The target is an HTH psq-type domain-containing protein from bacteria, and the sequence shown may be just one domain of it. The site is a lysine-rich surface of helices and loops, drawing on the N-terminal stretch, a segment bearing several aromatic residues, and a region near the C-terminus.

Target sequence: MKKILKEMSLRERFDSRGFSPQAYAKAYKVDRKTLYQVFSGEATGKKDSSNKSGDVKKIIAQLKKDKVWIGPLPWEV

The binder is an antibody Fv, made of heavy (HC) and light (LC) variable domains.

Starting design: VH: QVQLVQSGAEVKKPGASVKVSCKASGYTFTIYDFNWMRQAPGQGLEWMGWIHPYLGKTKYADKFQGRVTFTLDTSISTAYMELSRLRSDDTAVYYCAREDSGIETIAYWGQGTLVTVSS VL: DVVMTQSPLSLPVTLGQPASISCRSSQSFTSSSSASYLHWYLQKPGQSPQLLIYKVSNRYSGVPDRFSGSGSGTDFTLKISRVEAEDVGVYYCMQDSYQSYTFGQGTKLEIK

In silico complex, binder last:
Amino acid sequence: MKKILKEMSLRERFDSRGFSPQAYAKAYKVDRKTLYQVFSGEATGKKDSSNKSGDVKKIIAQLKKDKVWIGPLPWEV
Amino acid sequence: QVQLVQSGAEVKKPGASVKVSCKASGYTFTIYDFNWMRQAPGQGLEWMGWIHPYLGKTKYADKFQGRVTFTLDTSISTAYMELSRLRSDDTAVYYCAREDSGIETIAYWGQGTLVTVSS
Amino acid sequence: DVVMTQSPLSLPVTLGQPASISCRSSQSFTSSSSASYLHWYLQKPGQSPQLLIYKVSNRYSGVPDRFSGSGSGTDFTLKISRVEAEDVGVYYCMQDSYQSYTFGQGTKLEIK
């Protein structure tokens, strides 16, 4: 039985689009390690968090456009 | 302004194929999925699938799997829907559409393309 | 597969009176976060569909406040507090599930 969209993890949603992290990072010219850190929750993009990579917000914004990130952007909360 | 402009009406015979175009403007073409819907005369809306223009991934609704193909020409910011082995019940207005990521649903629609399949 | 069932399918209304349209999903898509991806569209005669309400109760830009949406679980309602001539058309609910979209059959609103 298919999971509903809201109950899937970020990585499960990503995979359900048929994306691979390597190809995605290459296509959008973002750091692959940072992409994995977004999936794991290590990089959050929250307003008061340290943005150790210039790519965190870029990645999350693109994931939202790709219907992988559901809900508000973390820097807008 | 986001605009989706579709090709003109078509008349086809059963067994033929049709290819509908959807030209996008007002945004970066490769960022957002194109969705395709159709509406038979006097009937409701039916989702056919999507294509991701940069990564080339597609999803086809089960009803259309094996008969529909989505393609792109990124040089002219245009998406295509091709439906093959046409039947009379494929007579419909076909729409392309795009989501607005902020609201997380379809917000922009093409004007529609009437495809008539008659013997 | 998800089935969206609207009622009524035909809705004649007197100008200035309220209208109510029901949409029922065969499957709940509400998560533990309480978000439901149920939307309402209006297709005016001769036009493409246009978004009215997104995520149950949020009015899209430019939509008059006489339109409101409510509901949860499998049962959703679109209300028009005072019907105007420009509200004529077919109303569709639509639910997002598993990277696909399912529309209701439509409710034709007309002035009697």
């Amino acid at each position: 039985m298919k999971k509903i969209l809201k109950e899937m993890s970020l990585r499960e949603r990503f995979d359900s689009r048929g994306f691979s992290p390597q190809a995605y990072a290459k296509a959008y010219k973002v750091d692959r390690k940072t992409l994995y850190q977004v999936f794991s929750g290590e990089a959050t993009g929250k307003k008061d968090s340290s943005n150790k990579s210039g790519d965190v917000k870029k990645i999350i914004a693109q994931l939202k456009k790709d219907k992988v990130w559901i809900g508000p952007l973390p820097w807008e909360v | 302004q986001v605009q989706l402009v579709q090709s003109g009406a078509e008349v086809k015979k059963p067994g033929a194929s049709v290819k509908v175009s959807c030209k996008a403007s007002g945004y970066t073409f490769t960022i957002y999925d194109f969705n395709w819907m159709r509406q038979a005369p006097g009937q409701g809306l039916e989702w056919m699938g999507w294509i991701h223009p940069y990564l080339g991934k597609t999803k086809y609704a089960d009803k259309f799997q094996g008969r529909v193909t989505f393609t792109l020409d990124t040089s002219i910011s245009t998406a295509y829907m091709e439906l093959s082995r046409l039947r009379s019940d494929d007579t419909a207005v076909y729409y392309c559409a795009r989501e607005d990521s902020g609201i997380e649903t379809i917000a922009y629609w093409g004007q529609g393309t009437l495809v008539t399949v008659s013997s | 597969d998800v089935v969206m069932t609207q009622s009524p399918l035909s809705l004649p209304v007197t100008l200035g009176q309220p209208a109510s349209i029901s949409c029922r999903s065969s499957q709940s898509f509400t998560s533990s976060s309480s978000a439901s991806y149920l939307h309402w569209y209006l297709q005016k005669p001769g036009q493409s569909p246009q978004l009215l309400i997104y995520k149950v109760s949020n009015r899209y830009s430019g939509v008059p406040d006489r339109f409101s949406g409510s509901g949860s679980g499998t049962d959703f309602t679109l209300k028009i507090s005072r019907v105007e001539a420009e509200d004529v058309g077919v109303y569709y609910c639509m639910q997002d599930s598993y990277q696909s979209y399912t529309f209701g059959q439509g409710t034709k609103l007309e002035i009697k």

Residues are numbered sequentially along each chain, not by an antibody scheme. All structures here are computed, so every effect on binding is a prediction rather than a measurement. Each round edits the template, meaning the best design so far.

## Round 1: HC I31Q

HC I31, in CDR-H1, rests against target K65. What does replacing it with glutamine do?

Predicted affinity is higher, and the edit enters the template. HC Q31 still lies against target K65 and now hydrogen-bonds to it. The amide probably helps by giving the lysine's charged tip a partner, which isoleucine cannot do.

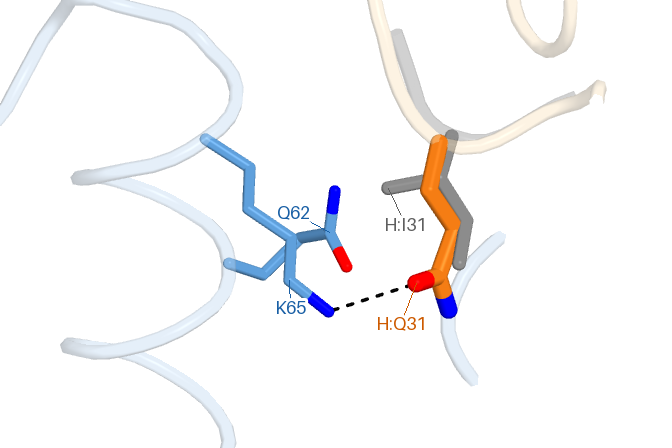
HC I31Q near target Q62 and K65, with the old side chain gray, the new one orange and target residues blue. In every panel, a dashed line is a polar contact in that particular model; the text follows the consensus of the predictions, so the two can differ.

## Round 2: HC E104D

In CDR-H3, HC E104 forms a salt bridge with target K64, touches target I70 and hydrogen-bonds to the backbone of target G71. How does aspartate compare?

Predicted affinity is far lower, so the template stays. The model cannot place this variant reliably. Aspartate keeps the charge but is one carbon shorter, which suggests that reach matters here.

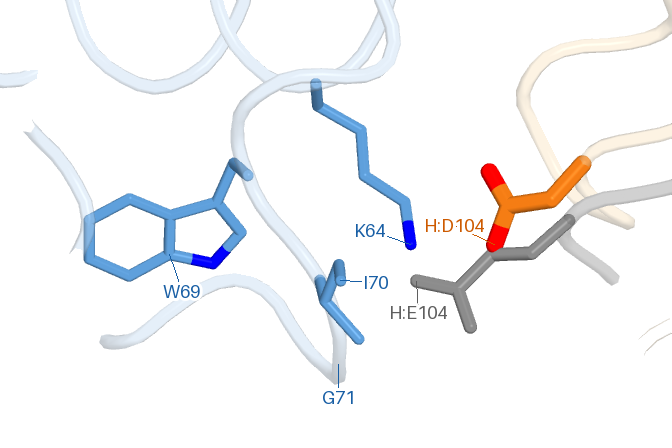
HC E104D beside target K64, W69, I70 and G71.

## Round 3: HC E104Y and LC S32E

Tyrosine replaces HC E104, the partner of target K64, while glutamate replaces LC S32, a CDR-L1 residue that grazes target K6. What follows?

The pair is expected to hurt greatly and is dropped. No trustworthy structure emerges. Loss of the HC salt bridge is a plausible cause, though this round cannot separate the edits.

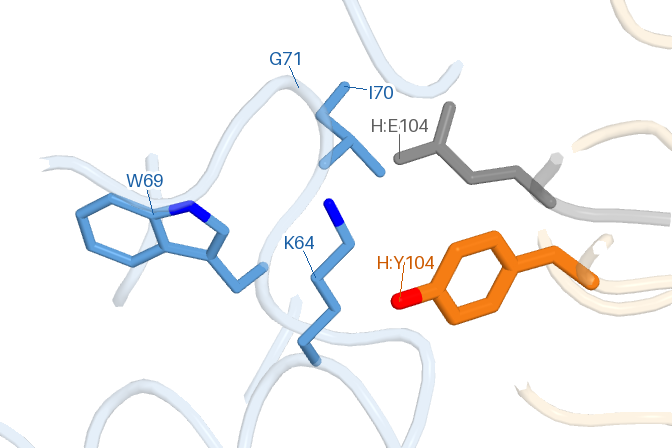
HC E104Y with target K64, W69, I70 and G71.

## Round 4: LC S32L and LC Y98Q

LC S32 makes only slight contact with target K6, as does LC Y98, in CDR-L3, with target K2. What happens with leucine and glutamine in their respective places?

Predicted affinity is much lower, and neither edit is kept. The binding geometry is uncertain, and the faint original contacts do not explain so large a loss.

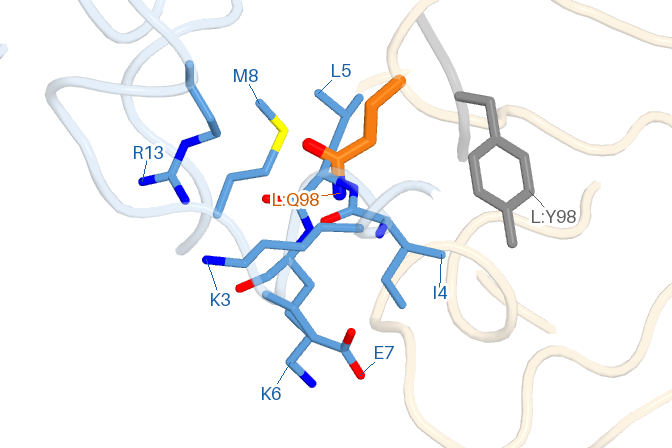
LC Y98Q, overlaid on the template's pose, near target K3, I4, L5 and M8.

## Round 5: HC S101W and LC Y101E

HC S101 in CDR-H3 sits against target K64, and LC Y101 in CDR-L3 hydrogen-bonds to target K67. How does the design fare with tryptophan at the first and glutamate at the second?

Together they are expected to hurt severely, and the template stands. The new contacts cannot be read with confidence. Tryptophan may crowd a space suited to serine, or glutamate may fail to reproduce the tyrosine's bond despite its complementary charge.

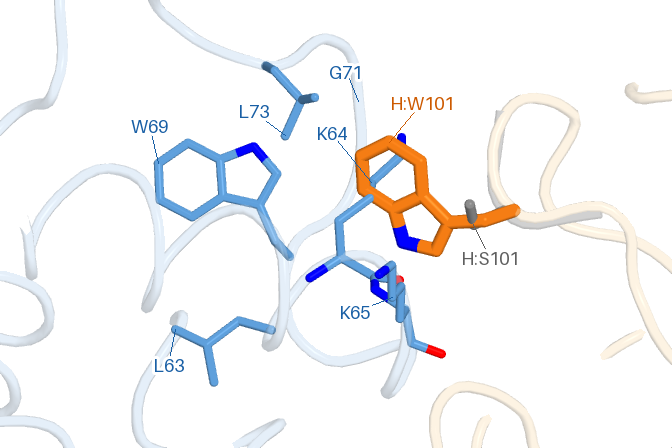
HC S101W, overlaid on the template's pose, among target K64, K65, W69 and G71.

## Round 6: HC H52F and HC E104A

HC H52, in CDR-H2, touches target F19 and D66 and hydrogen-bonds to target Y28 and D66. What if it becomes phenylalanine while HC E104, which links target K64 and G71, becomes alanine?

Predicted affinity is lower, so both edits are set aside. The modelled complex is unreliable, but neither new side chain can form the polar bonds of the old one, so either could contribute.

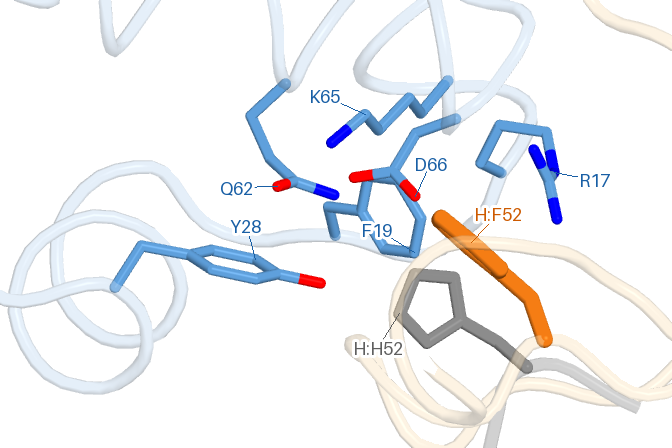
HC H52F, superimposed on the template's pose, near target F19, Y28 and D66.

## Round 7: HC E104Y

What does tyrosine do on its own at HC E104, where glutamate contacts target K64, I70 and G71?

It leaves predicted affinity far lower and is rejected. Although there is no dependable structure, this edit alone is enough to produce a loss like that in round 3. Since aspartate also fares badly, the position appears to need both negative charge and glutamate's length.

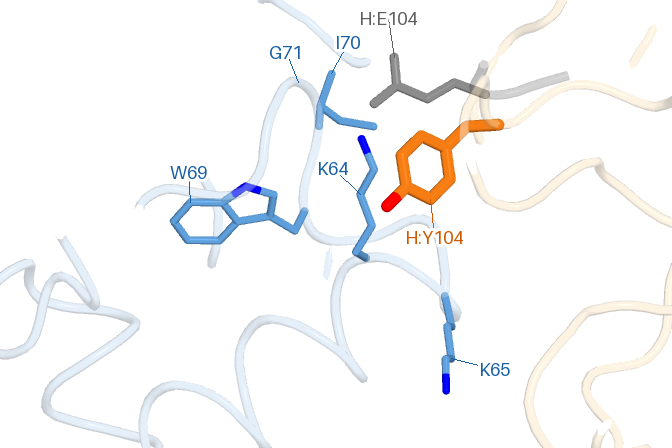
HC E104Y, superimposed on the template's pose, beside target K64, I70 and G71.

## Round 8: HC H52Y and LC Y101E

HC H52 hydrogen-bonds to target Y28 and D66, and LC Y101 to target K67. What comes of making the histidine a tyrosine and the tyrosine a glutamate?

The combination is expected to hurt and is not carried forward. Its placement on the target is unresolved. Tyrosine may be too long for the histidine's bonding geometry, but LC Y101E, shared with round 5, could also be responsible.

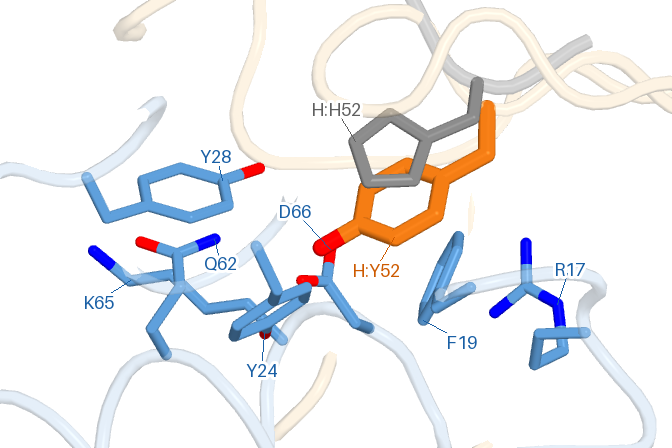
HC H52Y, laid onto the template's pose, near target F19, Y24, Y28 and D66.

## Round 9: LC S31D

LC S31, in CDR-L1, brushes target I4. What is the effect of aspartate here?

Predicted affinity is about the same, and serine stays. LC D31 lies near target E7, another negative residue, which may offset any general attraction to this lysine-rich surface.

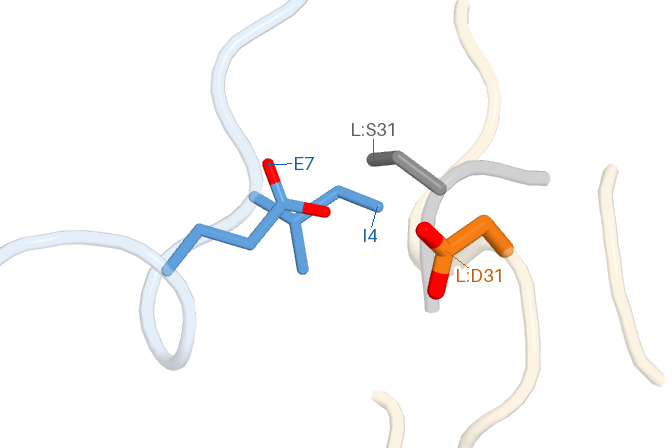
LC S31D with target I4 and E7.

## Round 10: LC Y98N

LC Y98 only skims target K2. How does the smaller asparagine perform in its place?

This edit is expected to hurt badly and is discarded, with no reliable binding geometry to inspect. Together with round 4, it suggests that the ring matters more than its slight contact implies, perhaps by shaping CDR-L3 or covering the target's N-terminal stretch.

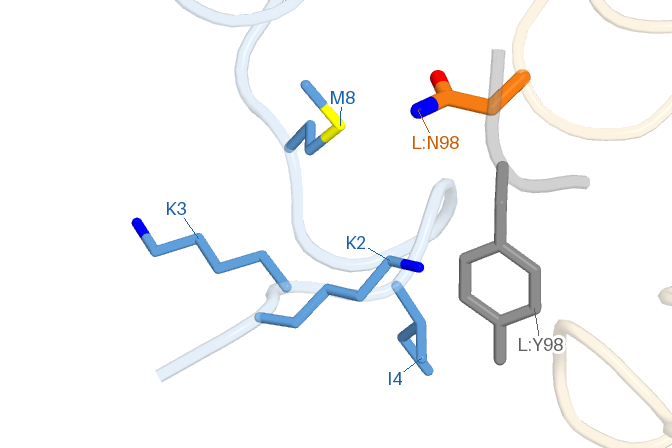
LC Y98N near target K2, K3, I4 and M8.

## Round 11: LC D96N

LC D96, in CDR-L3, forms a salt bridge with target K67 in the starting model but hardly contacts it in the template. What happens when it becomes neutral asparagine?

Predicted affinity is higher, making this the new template. LC N96 itself just grazes target L5. Elsewhere, HC D33 gains packing and a salt bridge with target K67, LC D1 pairs with target K2, and LC Q99 loses a hydrogen bond to target S16. With HC E99 already engaging target K67, removing a nearby acid may ease repulsion and let the lysine settle between the HC carboxylates.

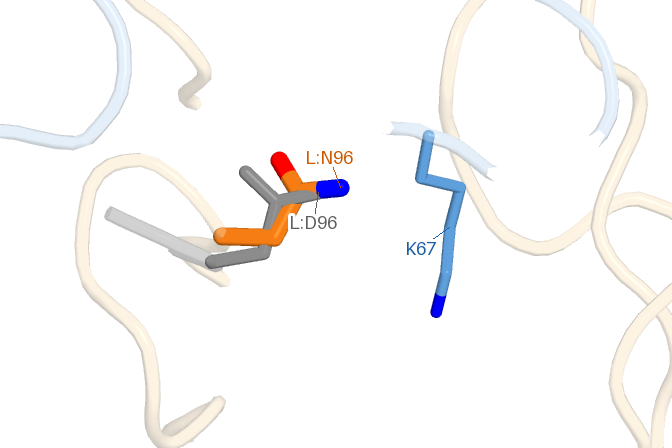
LC D96N shown with target K67.

## Round 12: HC H52I

HC H52 lies against target F19 and bonds to target Y28 and D66. What does isoleucine do here?

Predicted affinity is much lower, and histidine remains. The model gives no convincing arrangement. All the variants replacing this histidine fare worse, consistent with a need for a compact ring that can both donate and accept hydrogen bonds.

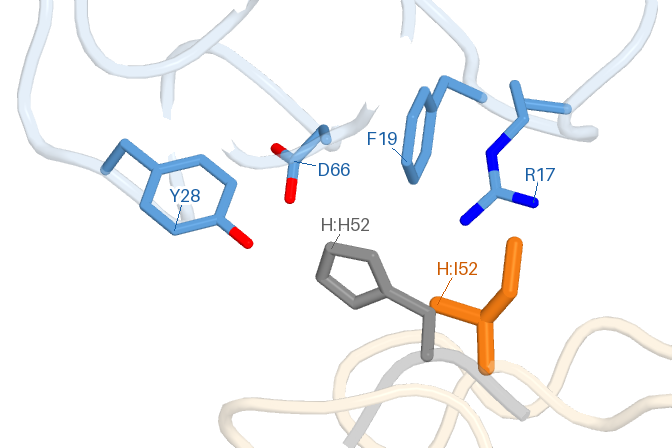
HC H52I among target R17, F19, Y28 and D66.

## Round 13: LC Y37L

LC Y37, in CDR-L1, lightly contacts target K6, I70 and G71. How does leucine compare?

Predicted affinity is essentially unchanged, so the template stays. LC L37 keeps a glancing contact with target I70, and the salt bridge between LC D1 and target K2 disappears. Neither the ring nor that bridge seems essential.

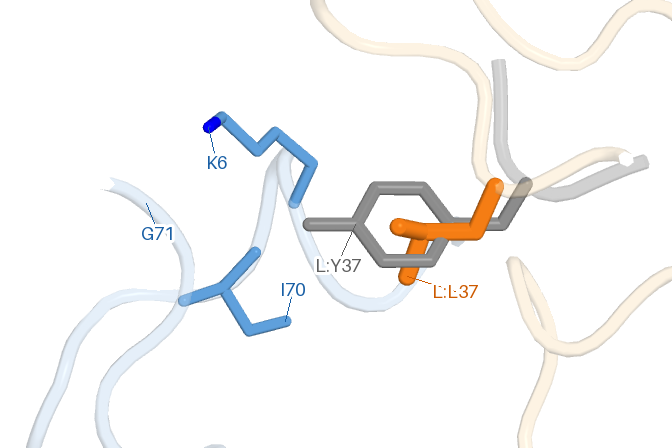
LC Y37L beside target K6, I70 and G71.

## Round 14: LC Y37K

What if the same tyrosine, at the fringe of target K6, I70 and G71, becomes a positively charged lysine?

The expected effect is neutral, and the edit is not adopted. LC K37 brushes target I70, LC S97 gains contact with target I4, and HC E104 loses contact with target I70. Tolerance of both leucine and lysine suggests a loosely constrained position.

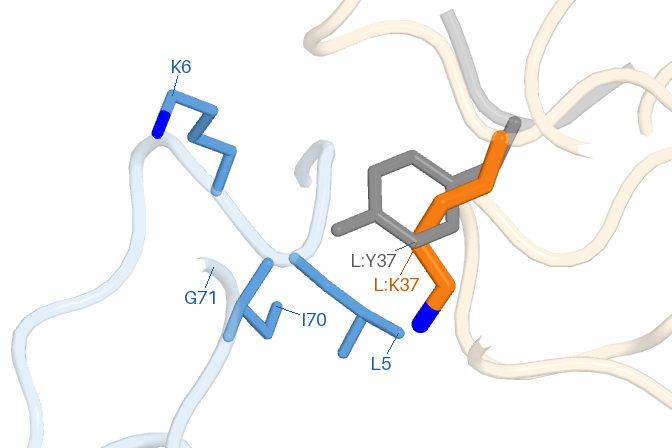
LC Y37K with target L5, K6, I70 and G71.

## Round 15: LC Y37F and LC Y101W

LC Y37, close to target K6 and I70, becomes phenylalanine, while LC Y101, hydrogen-bonded to target K67, becomes tryptophan. What do these aromatic exchanges do?

They are expected to hurt, and neither is kept. LC F37 settles against target K6 and I70, and LC A35 gains a backbone hydrogen bond to target K6. However, LC W101 scarcely touches target K67, HC D33 loses its packing there, and HC E104 loses its contacts with target I70 and G71. Given the tolerance at LC position 37, tryptophan is the likelier cause, though it is not tested alone.

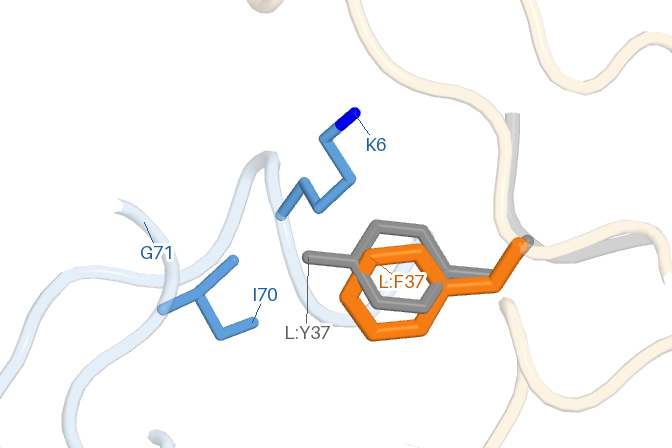
LC Y37F near target K6, I70 and G71.

## Round 16: HC E99D

HC E99, in CDR-H3, lies along target K67 and forms a salt bridge with it. What does shortening it to aspartate do?

Predicted affinity holds roughly level, and the template keeps glutamate. HC D99 gives up the packing but retains the salt bridge. Charge seems to matter more than length here, whereas the same edit at HC E104 is costly.

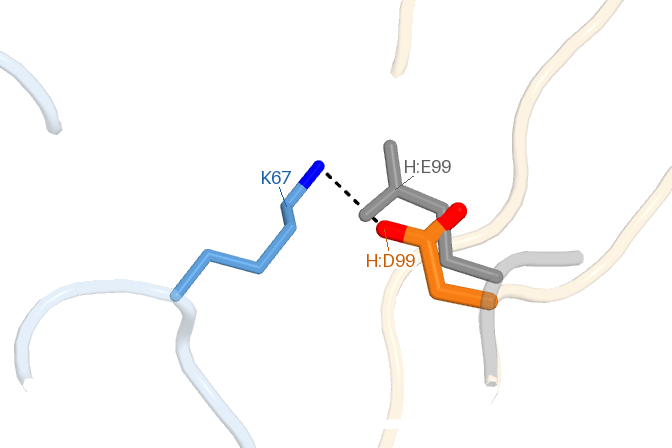
HC E99D beside target K67.

## Round 17: HC Y54G and LC A35D

HC Y54, in CDR-H2, covers target A27 and Y28 and hydrogen-bonds to the backbone of the former. LC A35, in CDR-L1, rests on target K6. What results from glycine at the first position and aspartate at the second?

Predicted affinity is far higher, and both edits join the template. Each new residue makes only faint contact with the old partners. The gains appear in CDR-H1, where HC T30 forms a backbone hydrogen bond to target Y28, and HC Q31 gains packing and a backbone hydrogen bond with target Q62. Some packing is lost: HC D33 with target K67, HC H52 with target D66, and HC E104 with target I70.

Removing the bulky ring may let CDR-H1 move closer, while aspartate may attract target K6 from a distance. Neither edit can be credited alone.

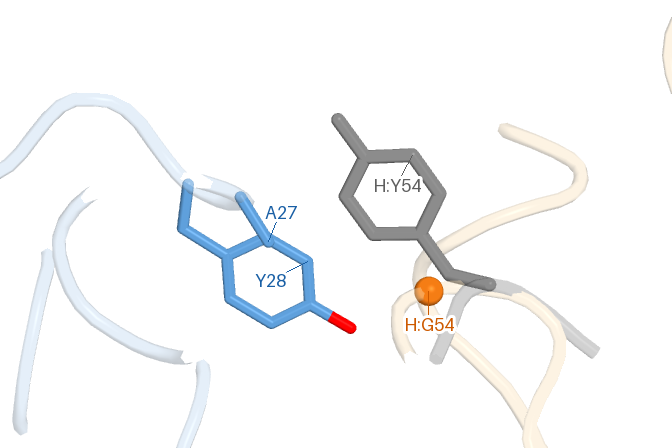
HC Y54G next to target A27 and Y28.

## Round 18: HC T30Y

HC T30, in CDR-H1, hydrogen-bonds through its backbone to target Y28. What does tyrosine change?

Predicted affinity is much the same, so threonine stays. HC Y30 preserves the bond and adds packing against target Y28. The useful interaction probably comes from the backbone, which either residue supplies.

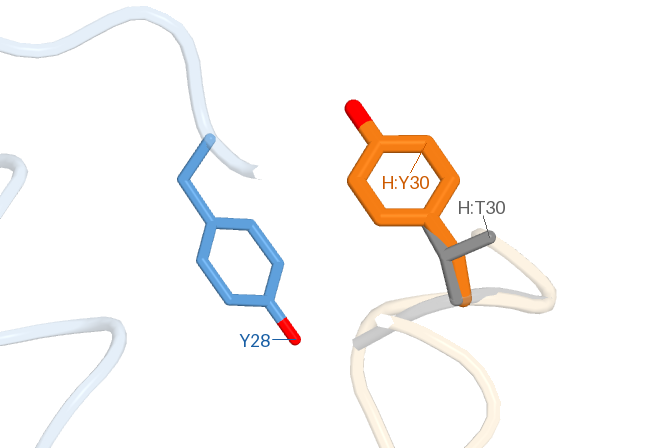
HC T30Y beside target Y28.

## The best design

The best-ranked design is the round 17 variant, carrying HC I31Q, HC Y54G, LC A35D and LC D96N. Its predicted affinity is far higher than that of the start.

Final design: VH: QVQLVQSGAEVKKPGASVKVSCKASGYTFTQYDFNWMRQAPGQGLEWMGWIHPGLGKTKYADKFQGRVTFTLDTSISTAYMELSRLRSDDTAVYYCAREDSGIETIAYWGQGTLVTVSS VL: DVVMTQSPLSLPVTLGQPASISCRSSQSFTSSSSDSYLHWYLQKPGQSPQLLIYKVSNRYSGVPDRFSGSGSGTDFTLKISRVEAEDVGVYYCMQNSYQSYTFGQGTKLEIK

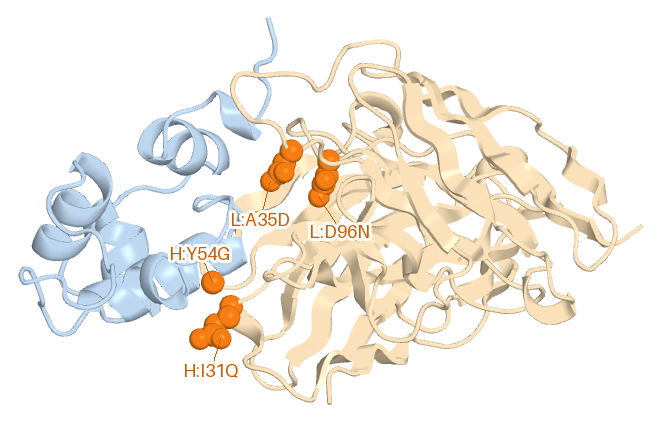
The whole final complex, with the target pale blue, the binder pale orange and side chains that differ from the start as orange spheres.

## What this target wants

The predictions favor precisely placed acids and hydrogen-bonding groups facing the target's basic residues. Glutamate is preferred at HC 104, reaching target K64 and the backbone of target G71. Target K67 is held by HC D33, which also pairs with target R17, by either acid at HC 99, and by LC Y101. Glutamine at HC 31 suits target K65 and Q62.

Around target F19, Y28 and D66, the models favor histidine at HC 52, with HC W50, L55 and K57 packing against the neighboring surface. They also favor tyrosine at LC 98, which lies along target K2, K3 and I4 in the final complex. HC G54 and LC D35 are supported only as a pair, while HC 30, LC 31 and LC 37 tolerate the single edits tried.

The predictions argue against replacing HC E104, HC H52 or LC Y98 and, less certainly, against replacing LC Y101 or putting bulk at HC 101. They also caution against adding acids merely because the target is rich in lysine: aspartate brings no expected gain at LC 31, and neutral asparagine is preferred at LC 96.